The target was the T9SS type A sorting domain-containing protein from Barnesiella intestinihominis.

Target sequence: MRIYPTTVSGELFVCGAESPIYICNLAGHIVSIIDTTEEITVVDMSRLVAGVYLVRTGDKVVRLVKL

Starting nanobody (VHH), numbered sequentially rather than by an antibody scheme: QVQLVESGGGVVQAGGSLRLSCAASGSISRNSLMAWYRQAPGNVRRLVAAISASGSYTNYEDSVRGRFTISRDNAENTVSLQMNSLKPEDTAIYYCNVQEAAFLGSRAISSWGQGTQVTVSS

Modelled complex:
């Protein structure tokens, strides 16, 4: 699983994700669950408050900064 | 709710070029991803190239990198694939795809065209 960009204001592109994709804040709360069937998933991050998030799919976790 | 119409497929000799085009009817979001996939006989459909609405993100399958160029015209809601230096292994049905950006708590929604045949003779 790869994401782009790792510092995001609008669109997040998630490559090679296992469905579902979880977006979590650092307090451990799931703020979004996205189902996907495609090799690349586009996630609109514009409504999230600025902060650090974790993108989780299957056993993989990637750190993300929302501006 | 979005209909996609591909064009530009055909038969071409190895080393030749083709340009595929796909027009989206209806509204697509400003943050949608447009892509081309292909399915060769006996194989699964695989990503060829993708481009973001701004054009700042592109993705190419390794076998086409440097030969194919994806481009997008947001005013016309079209995506194009310029295919140069074509090889017999590029023979496939090429499908246009549009993926709407998923909002929080939503499912990613995608739409597919009917496909256009590309045949590269040796």
């Amino acid at each position: 699983m790869r994401i782009y960009p790792t510092t995001v204001s609008g669109e997040l592109f998630v490559c090679g994700a296992e469905s579902p994709i979880y977006i979590c804040n650092l307090a451990g709360h799931i703020v979004s669950i996205i189902d996907t069937t495609e090799e690349i998933t586009v996630v609109d991050m514009s409504r999230l408050v600025a902060g650090v998030y974790l993108v989780r799919t299957g056993d993989k976790v990637v750190r993300l900064v929302k501006l | 709710q979005v209909q996609l119409v591909e064009s530009g497929g055909g038969v071409v000799q190895a080393g030749g070029s083709l340009r595929l085009s796909c027009a989206a009817s209806g509204s697509i979001s400003r943050n949608s991803l447009m892509a081309w996939y292909r399915q060769a006989p006996g194989n699964v459909r695989r990503l060829v190239a993708a481009i973001s609405a701004s054009g700042s993100y592109t993705n190419y399958e390794d076998s086409v990198r440097g030969r194919f160029t994806i481009s997008r015209d947001n005013a016309e809601n079209t995506v194009s694939l310029q295919m140069n230096s074509l090889k017999p292994e590029d023979t496939a049905i090429y499908y246009c795809n549009v993926q709407e950006a998923a909002f929080l708590g939503s499912r990613a929604i995608s739409s597919w065209g009917q496909g256009t045949q590309v045949t590269v003779s040796s």

All structures and effects on binding described here were predicted by computer, and none was measured.

The first variant, L104G, removed a CDR3 side chain that rested against target S32 and L48. The substitution was predicted to be neutral, and the starting nanobody remained the parent sequence. G104 only grazed target S32, while binder F103 gained a contact with target R47. The leucine's packing apparently contributed little in this setting, or its neighbour made up for the loss.

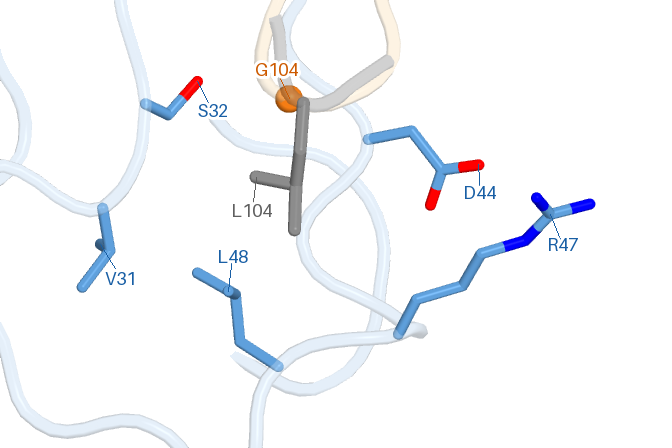
L104G is shown with target V31, S32, D44, R47 and L48, with the old side chain in gray, the new one in orange and target residues in blue. These views use one predicted model apiece and draw its polar contacts as dashes; some don't hold up in repeat predictions, and the text doesn't count them.

L104Y exchanged the same leucine, lying against target S32 and L48, for an aromatic residue. Predicted affinity was about the same, so the parent was kept. The tyrosine lay on target V31 and S32 and no longer on L48, which suggested a roughly even trade of one surface for another.

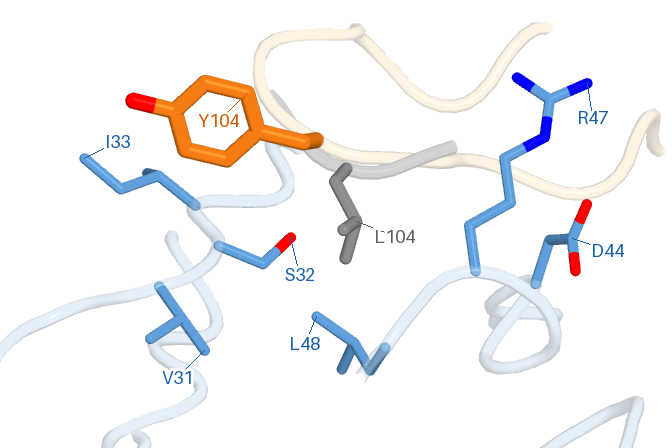
L104Y is shown with target V31, S32, I33 and L48.

In CDR3, R107K replaced an arginine that leaned on target D35. This was predicted to be neutral and was not adopted. Lysine met the same aspartate, so either long, positively charged side chain seemed to serve.

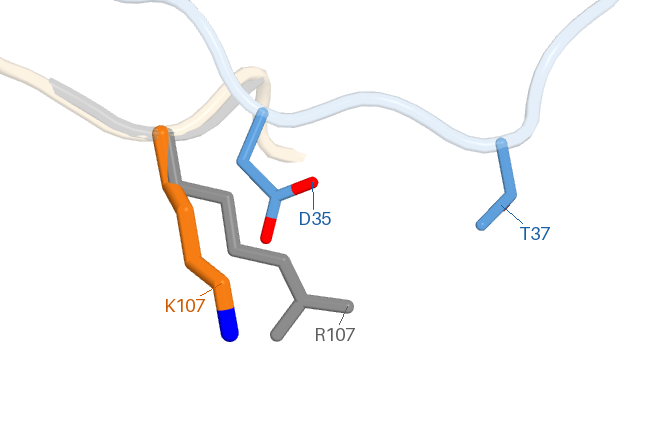
R107K is shown beside target D35 and T37.

Q99H altered a CDR3 glutamine that hydrogen-bonded to the backbone of target I40 and V42 and touched T41. The modelled interface deteriorated, and Q99 stayed. The variant could not be placed reliably on the target, so its contacts were unknown. A glutamine amide can both donate and accept hydrogen bonds along an exposed strand, and the shorter, stiffer histidine probably could not match that geometry.

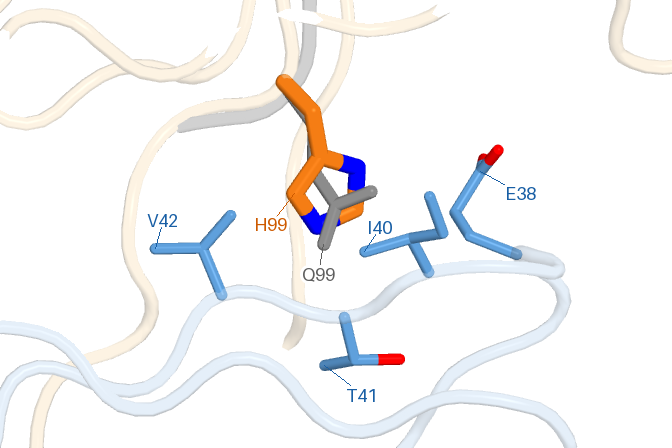
Q99H is shown with target E38, I40, T41 and V42.

N31Y/S56W changed two loops at once. In CDR1, N31 had touched target E11 and hydrogen-bonded to D44, while S56 in CDR2 only brushed target Y4. Predicted affinity was higher, and the variant became the parent sequence. Neither new ring held a steady contact with the target. Instead, binder S32 gained a hydrogen bond to target E11 and packing against V42, and binder A101 reached target D44, while some other CDR3 contacts disappeared. The benefit may have come from the loops settling differently, and it could not be assigned to either substitution alone.

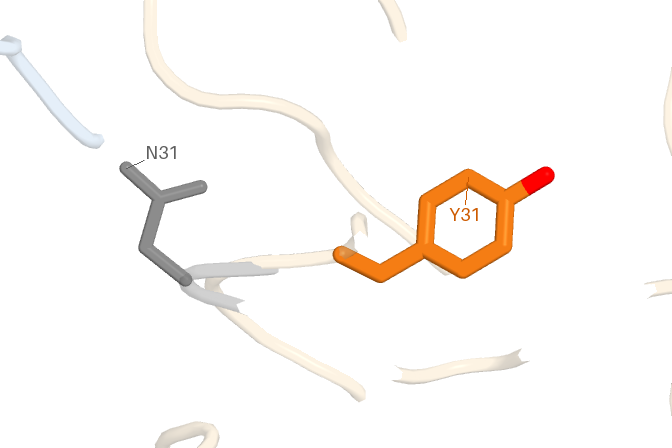
N31Y is shown with the old binder laid onto the new pose and no target residue near enough to draw.

G105N/S110I changed two CDR3 residues: G105, whose backbone hydrogen-bonded to target S32, and S110, which touched and hydrogen-bonded to target E38. The pair was predicted to be neutral and was set aside. N105 kept the bond to target S32 and added bonds to the I33 backbone, and binder R107 formed a salt bridge with target D35. I110 still touched target E38 but had no hydroxyl to offer it, and framework contacts with target E39 were lost. Gains and losses may have cancelled.

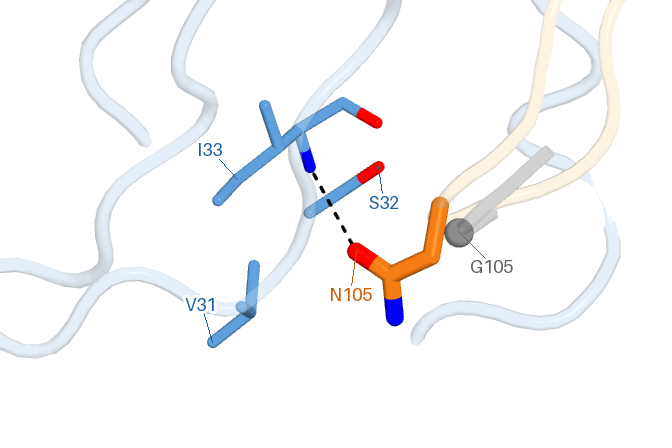
G105N is shown with target V31, S32 and I33.

L33I reshaped a CDR1 leucine seated on the hydrophobic patch of target F13, I40 and V42. It was predicted to be deleterious, and leucine was retained. Isoleucine reached the same residues, although binder N59 lost touch with target I40. The contacts did not clearly explain the result, but branching closer to the backbone may have fitted the patch less well.

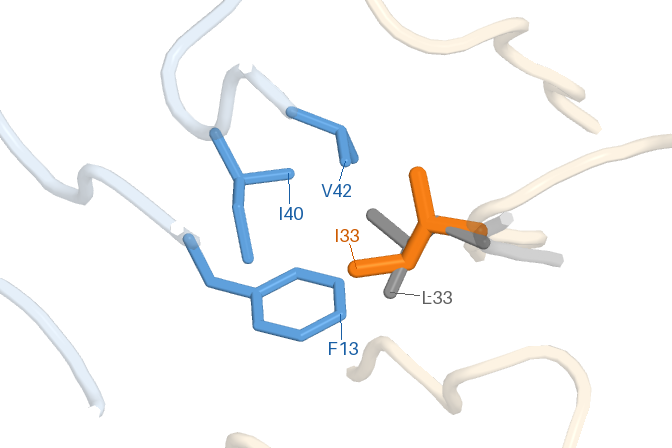
L33I is shown against target F13, I40 and V42.

Y57T/F103Y replaced a CDR2 tyrosine that covered target Y4, F13 and I40, along with a CDR3 phenylalanine that touched target R47 in this parent. Predicted affinity was lower, and neither substitution was kept. T57 still met target Y4 and F13, but both it and binder N59 lost contact with target I40, while Y103 lay against target D44. Removing a ring from the hydrophobic patch was a plausible cause, although F103Y could also have contributed.

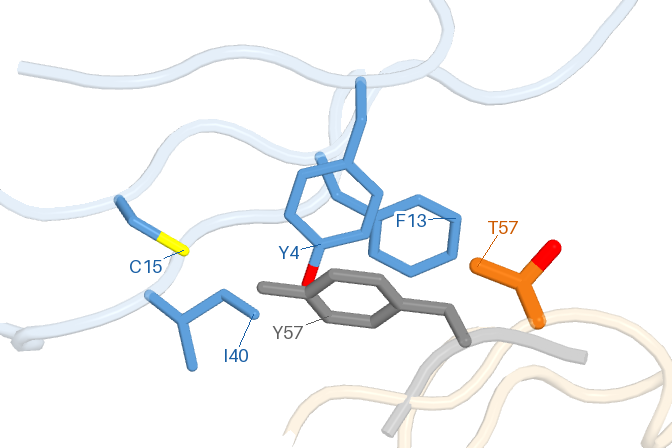
Y57T is shown with target Y4, F13, C15 and I40.

Y57F removed only the hydroxyl from that tyrosine on target Y4, F13 and I40. The modelled interface improved, making this the new parent sequence. F57 kept those contacts and also reached target C15, and the adjacent binder W56 now settled on target Y4 and P5. A wholly nonpolar ring probably suited this surface because it could pack closely without the cost of stripping water from a hydroxyl.

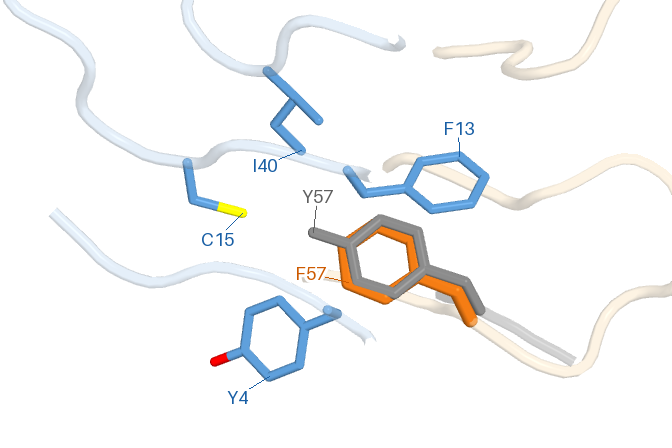
Y57F is shown with target Y4, F13, C15 and I40.

G105W put a large side chain on a CDR3 position that had met target S32 and I33 only through backbone hydrogen bonds. The substitution was predicted to be beneficial and was carried forward. Tryptophan preserved those bonds, spread across target I30, V31, S32 and I33, and hydrogen-bonded to the V31 backbone. Binder S106 also paired with the backbone of target I33. The likely gain came from covering a largely hydrophobic stretch that glycine had left exposed.

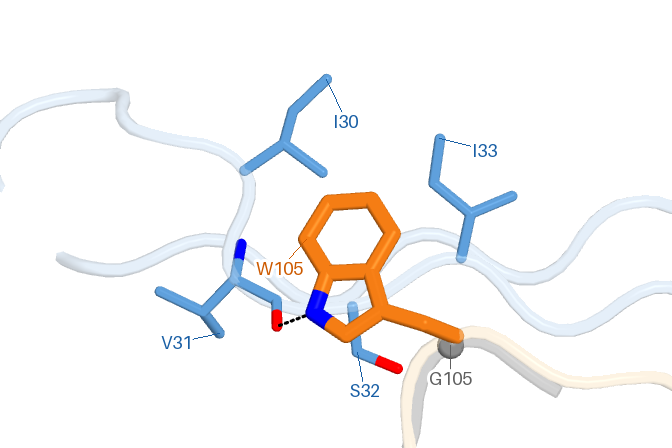
G105W is shown along target I30, V31, S32 and I33.

L104Y was then tried in the updated parent, where the leucine still rested on target S32 and L48. This time the modelled interface deteriorated, so L104 remained. Tyrosine touched target S32, R47 and L48 and hydrogen-bonded to the backbone of R47 and L48, but binder W105 lost its backbone bond to target S32. A ring tolerated beside glycine may have disturbed the loop beside tryptophan. The same substitution could thus fare differently in a new background, and added contacts did not guarantee a gain.

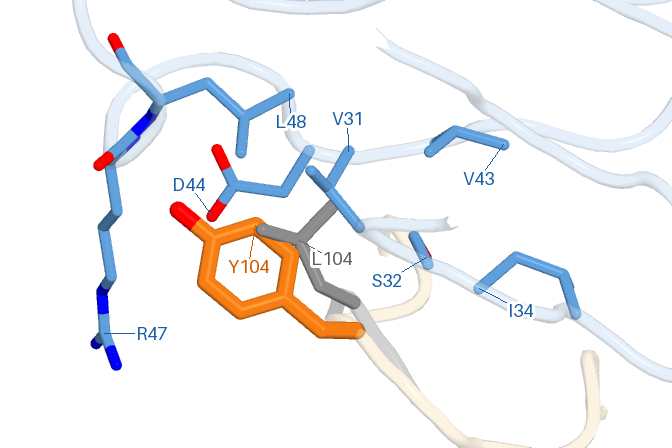
L104Y is shown with target S32, D44, R47 and L48.

F103P replaced the CDR3 phenylalanine, which now lay against target D44. Predicted affinity was higher, and the proline entered the parent sequence. P103 made only glancing contact with target I34 and D44, so direct contacts did not account for the improvement. Proline restricts the backbone and may have favored the loop shape that fitted the target.

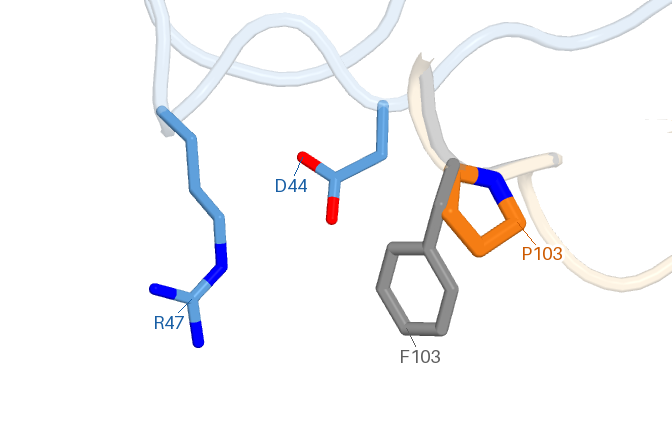
F103P is shown near target D44 and R47.

N59S shortened a CDR2 residue that touched target I40. The modelled interface was essentially as good as before, and the parent was retained. Serine scarcely reached I40, which suggested that this contact was dispensable and that its loss alone was unlikely to explain the earlier setbacks.

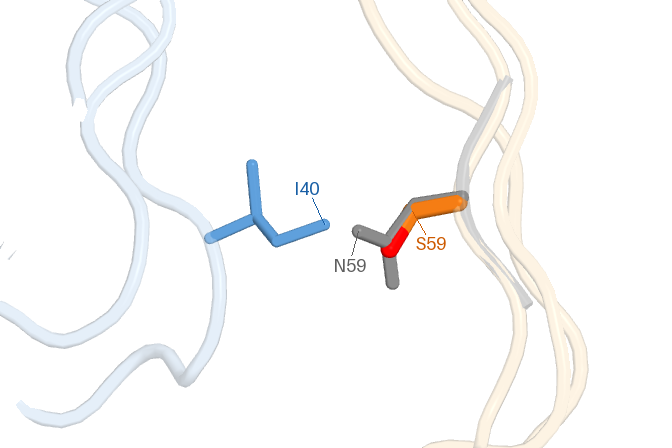
N59S is shown beside target I40.

W105F reduced the CDR3 ring that spanned target I30 to I33 and hydrogen-bonded to the V31 backbone. The change was predicted to be neutral, and tryptophan stayed. Phenylalanine covered target V31, S32 and I33 without the I30 contact or the hydrogen bonds, while the backbone of binder L104 picked up bonds to target S32 and I33. Aromatic coverage of the strand therefore seemed more important than the indole's own hydrogen bond.

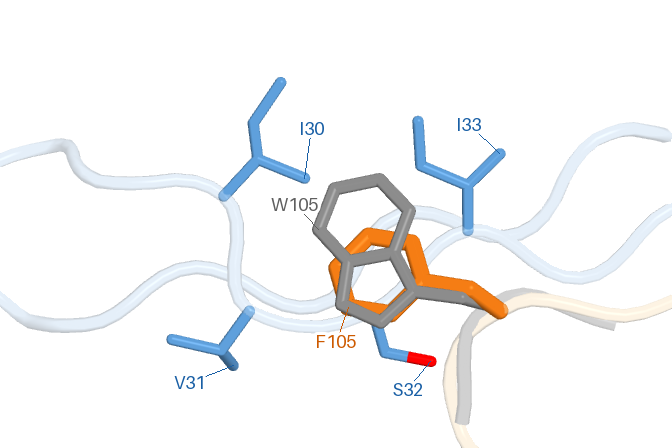
W105F is shown along target I30, V31, S32 and I33.

A50V enlarged a CDR2 alanine that lay just within reach of target I40. Predicted affinity was lower, and alanine was kept. Valine made fuller contact with I40, but binder L47 lost its packing on target E39, as did binder N59 on target I40. The added bulk probably crowded a region that already fitted closely.

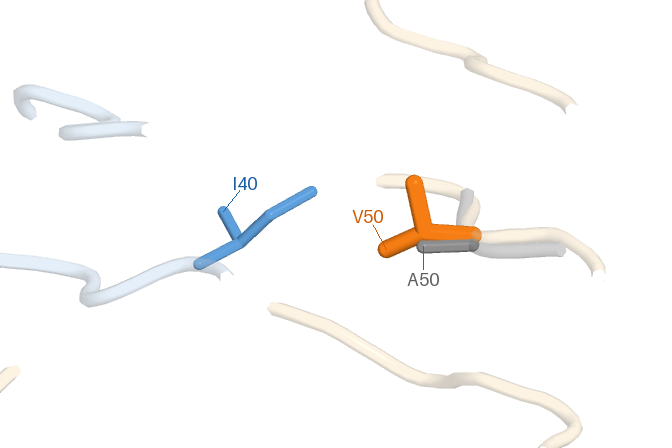
A50V is shown beside target I40.

W56H/S110R changed the CDR2 tryptophan lying on target Y4 and P5 and the CDR3 serine hydrogen-bonded to target E38. Together they were predicted to be deleterious and were discarded. H56 hardly reached target Y4, whereas R110 formed a salt bridge with target E38. Binder A101 also lost its contact with target V42, and binder W105 its bond to target S32. Lost packing may have outweighed an exposed charge pair, although neither substitution was tested alone.

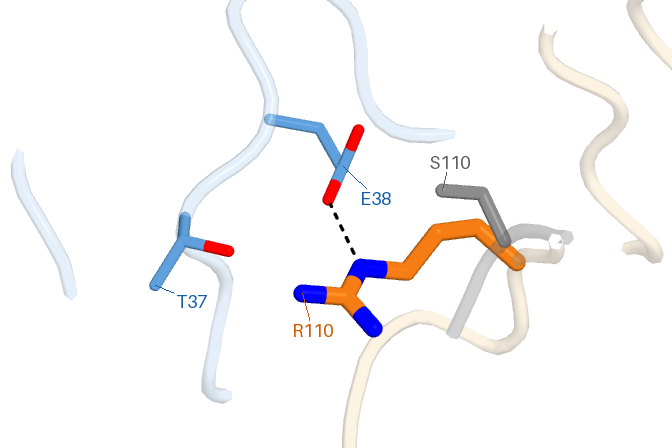
S110R is shown with target T37 and E38.

The best design overall was N31Y/S56W/Y57F/F103P/G105W. Its interface was modelled with confidence, and its predicted affinity was far higher than that of the starting nanobody.

Final sequence: QVQLVESGGGVVQAGGSLRLSCAASGSISRYSLMAWYRQAPGNVRRLVAAISASGWFTNYEDSVRGRFTISRDNAENTVSLQMNSLKPEDTAIYYCNVQEAAPLWSRAISSWGQGTQVTVSS

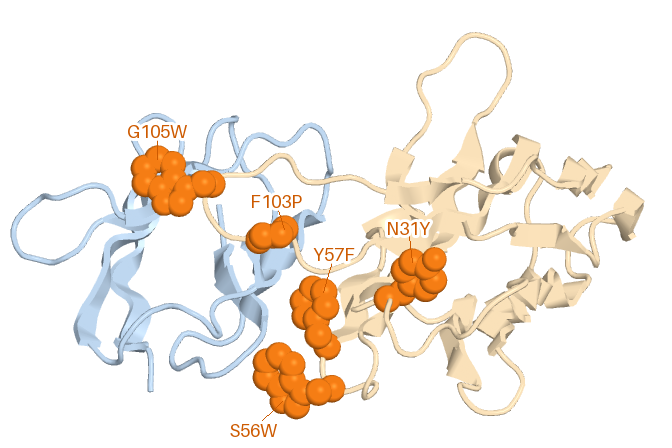
The whole final complex is shown with the target in pale blue, the binder in pale orange and the side chains that differ from the start as orange spheres.

The predictions favored a binder that combined hydrophobic packing with hydrogen bonds to the target's backbone. On the surface formed by target Y4, P5, F13, I40 and V42, they favored leucine at binder position 33, phenylalanine at 57 and a small residue at 50. Binder W56 extended that coverage, although its own contribution was never isolated. In CDR3, they favored glutamine at 99 to engage the backbone of target I40 and V42, proline at 103, and an aromatic ring at 105 over target V31 to I33. Backbone pairing completed the interface, from binder A102 to target V42 and D44, and from binder S106 and A108 to the target stretch from I33 to D35.

Binder positions 59 and 107 tolerated the modest changes tried. The predictions argued against histidine at 99, the β-branched isoleucine at 33 and valine at 50, and tyrosine at 104 beside W105. Less certainly, because those changes came in pairs, they also argued against shrinking the aromatic residues at 56 and 57.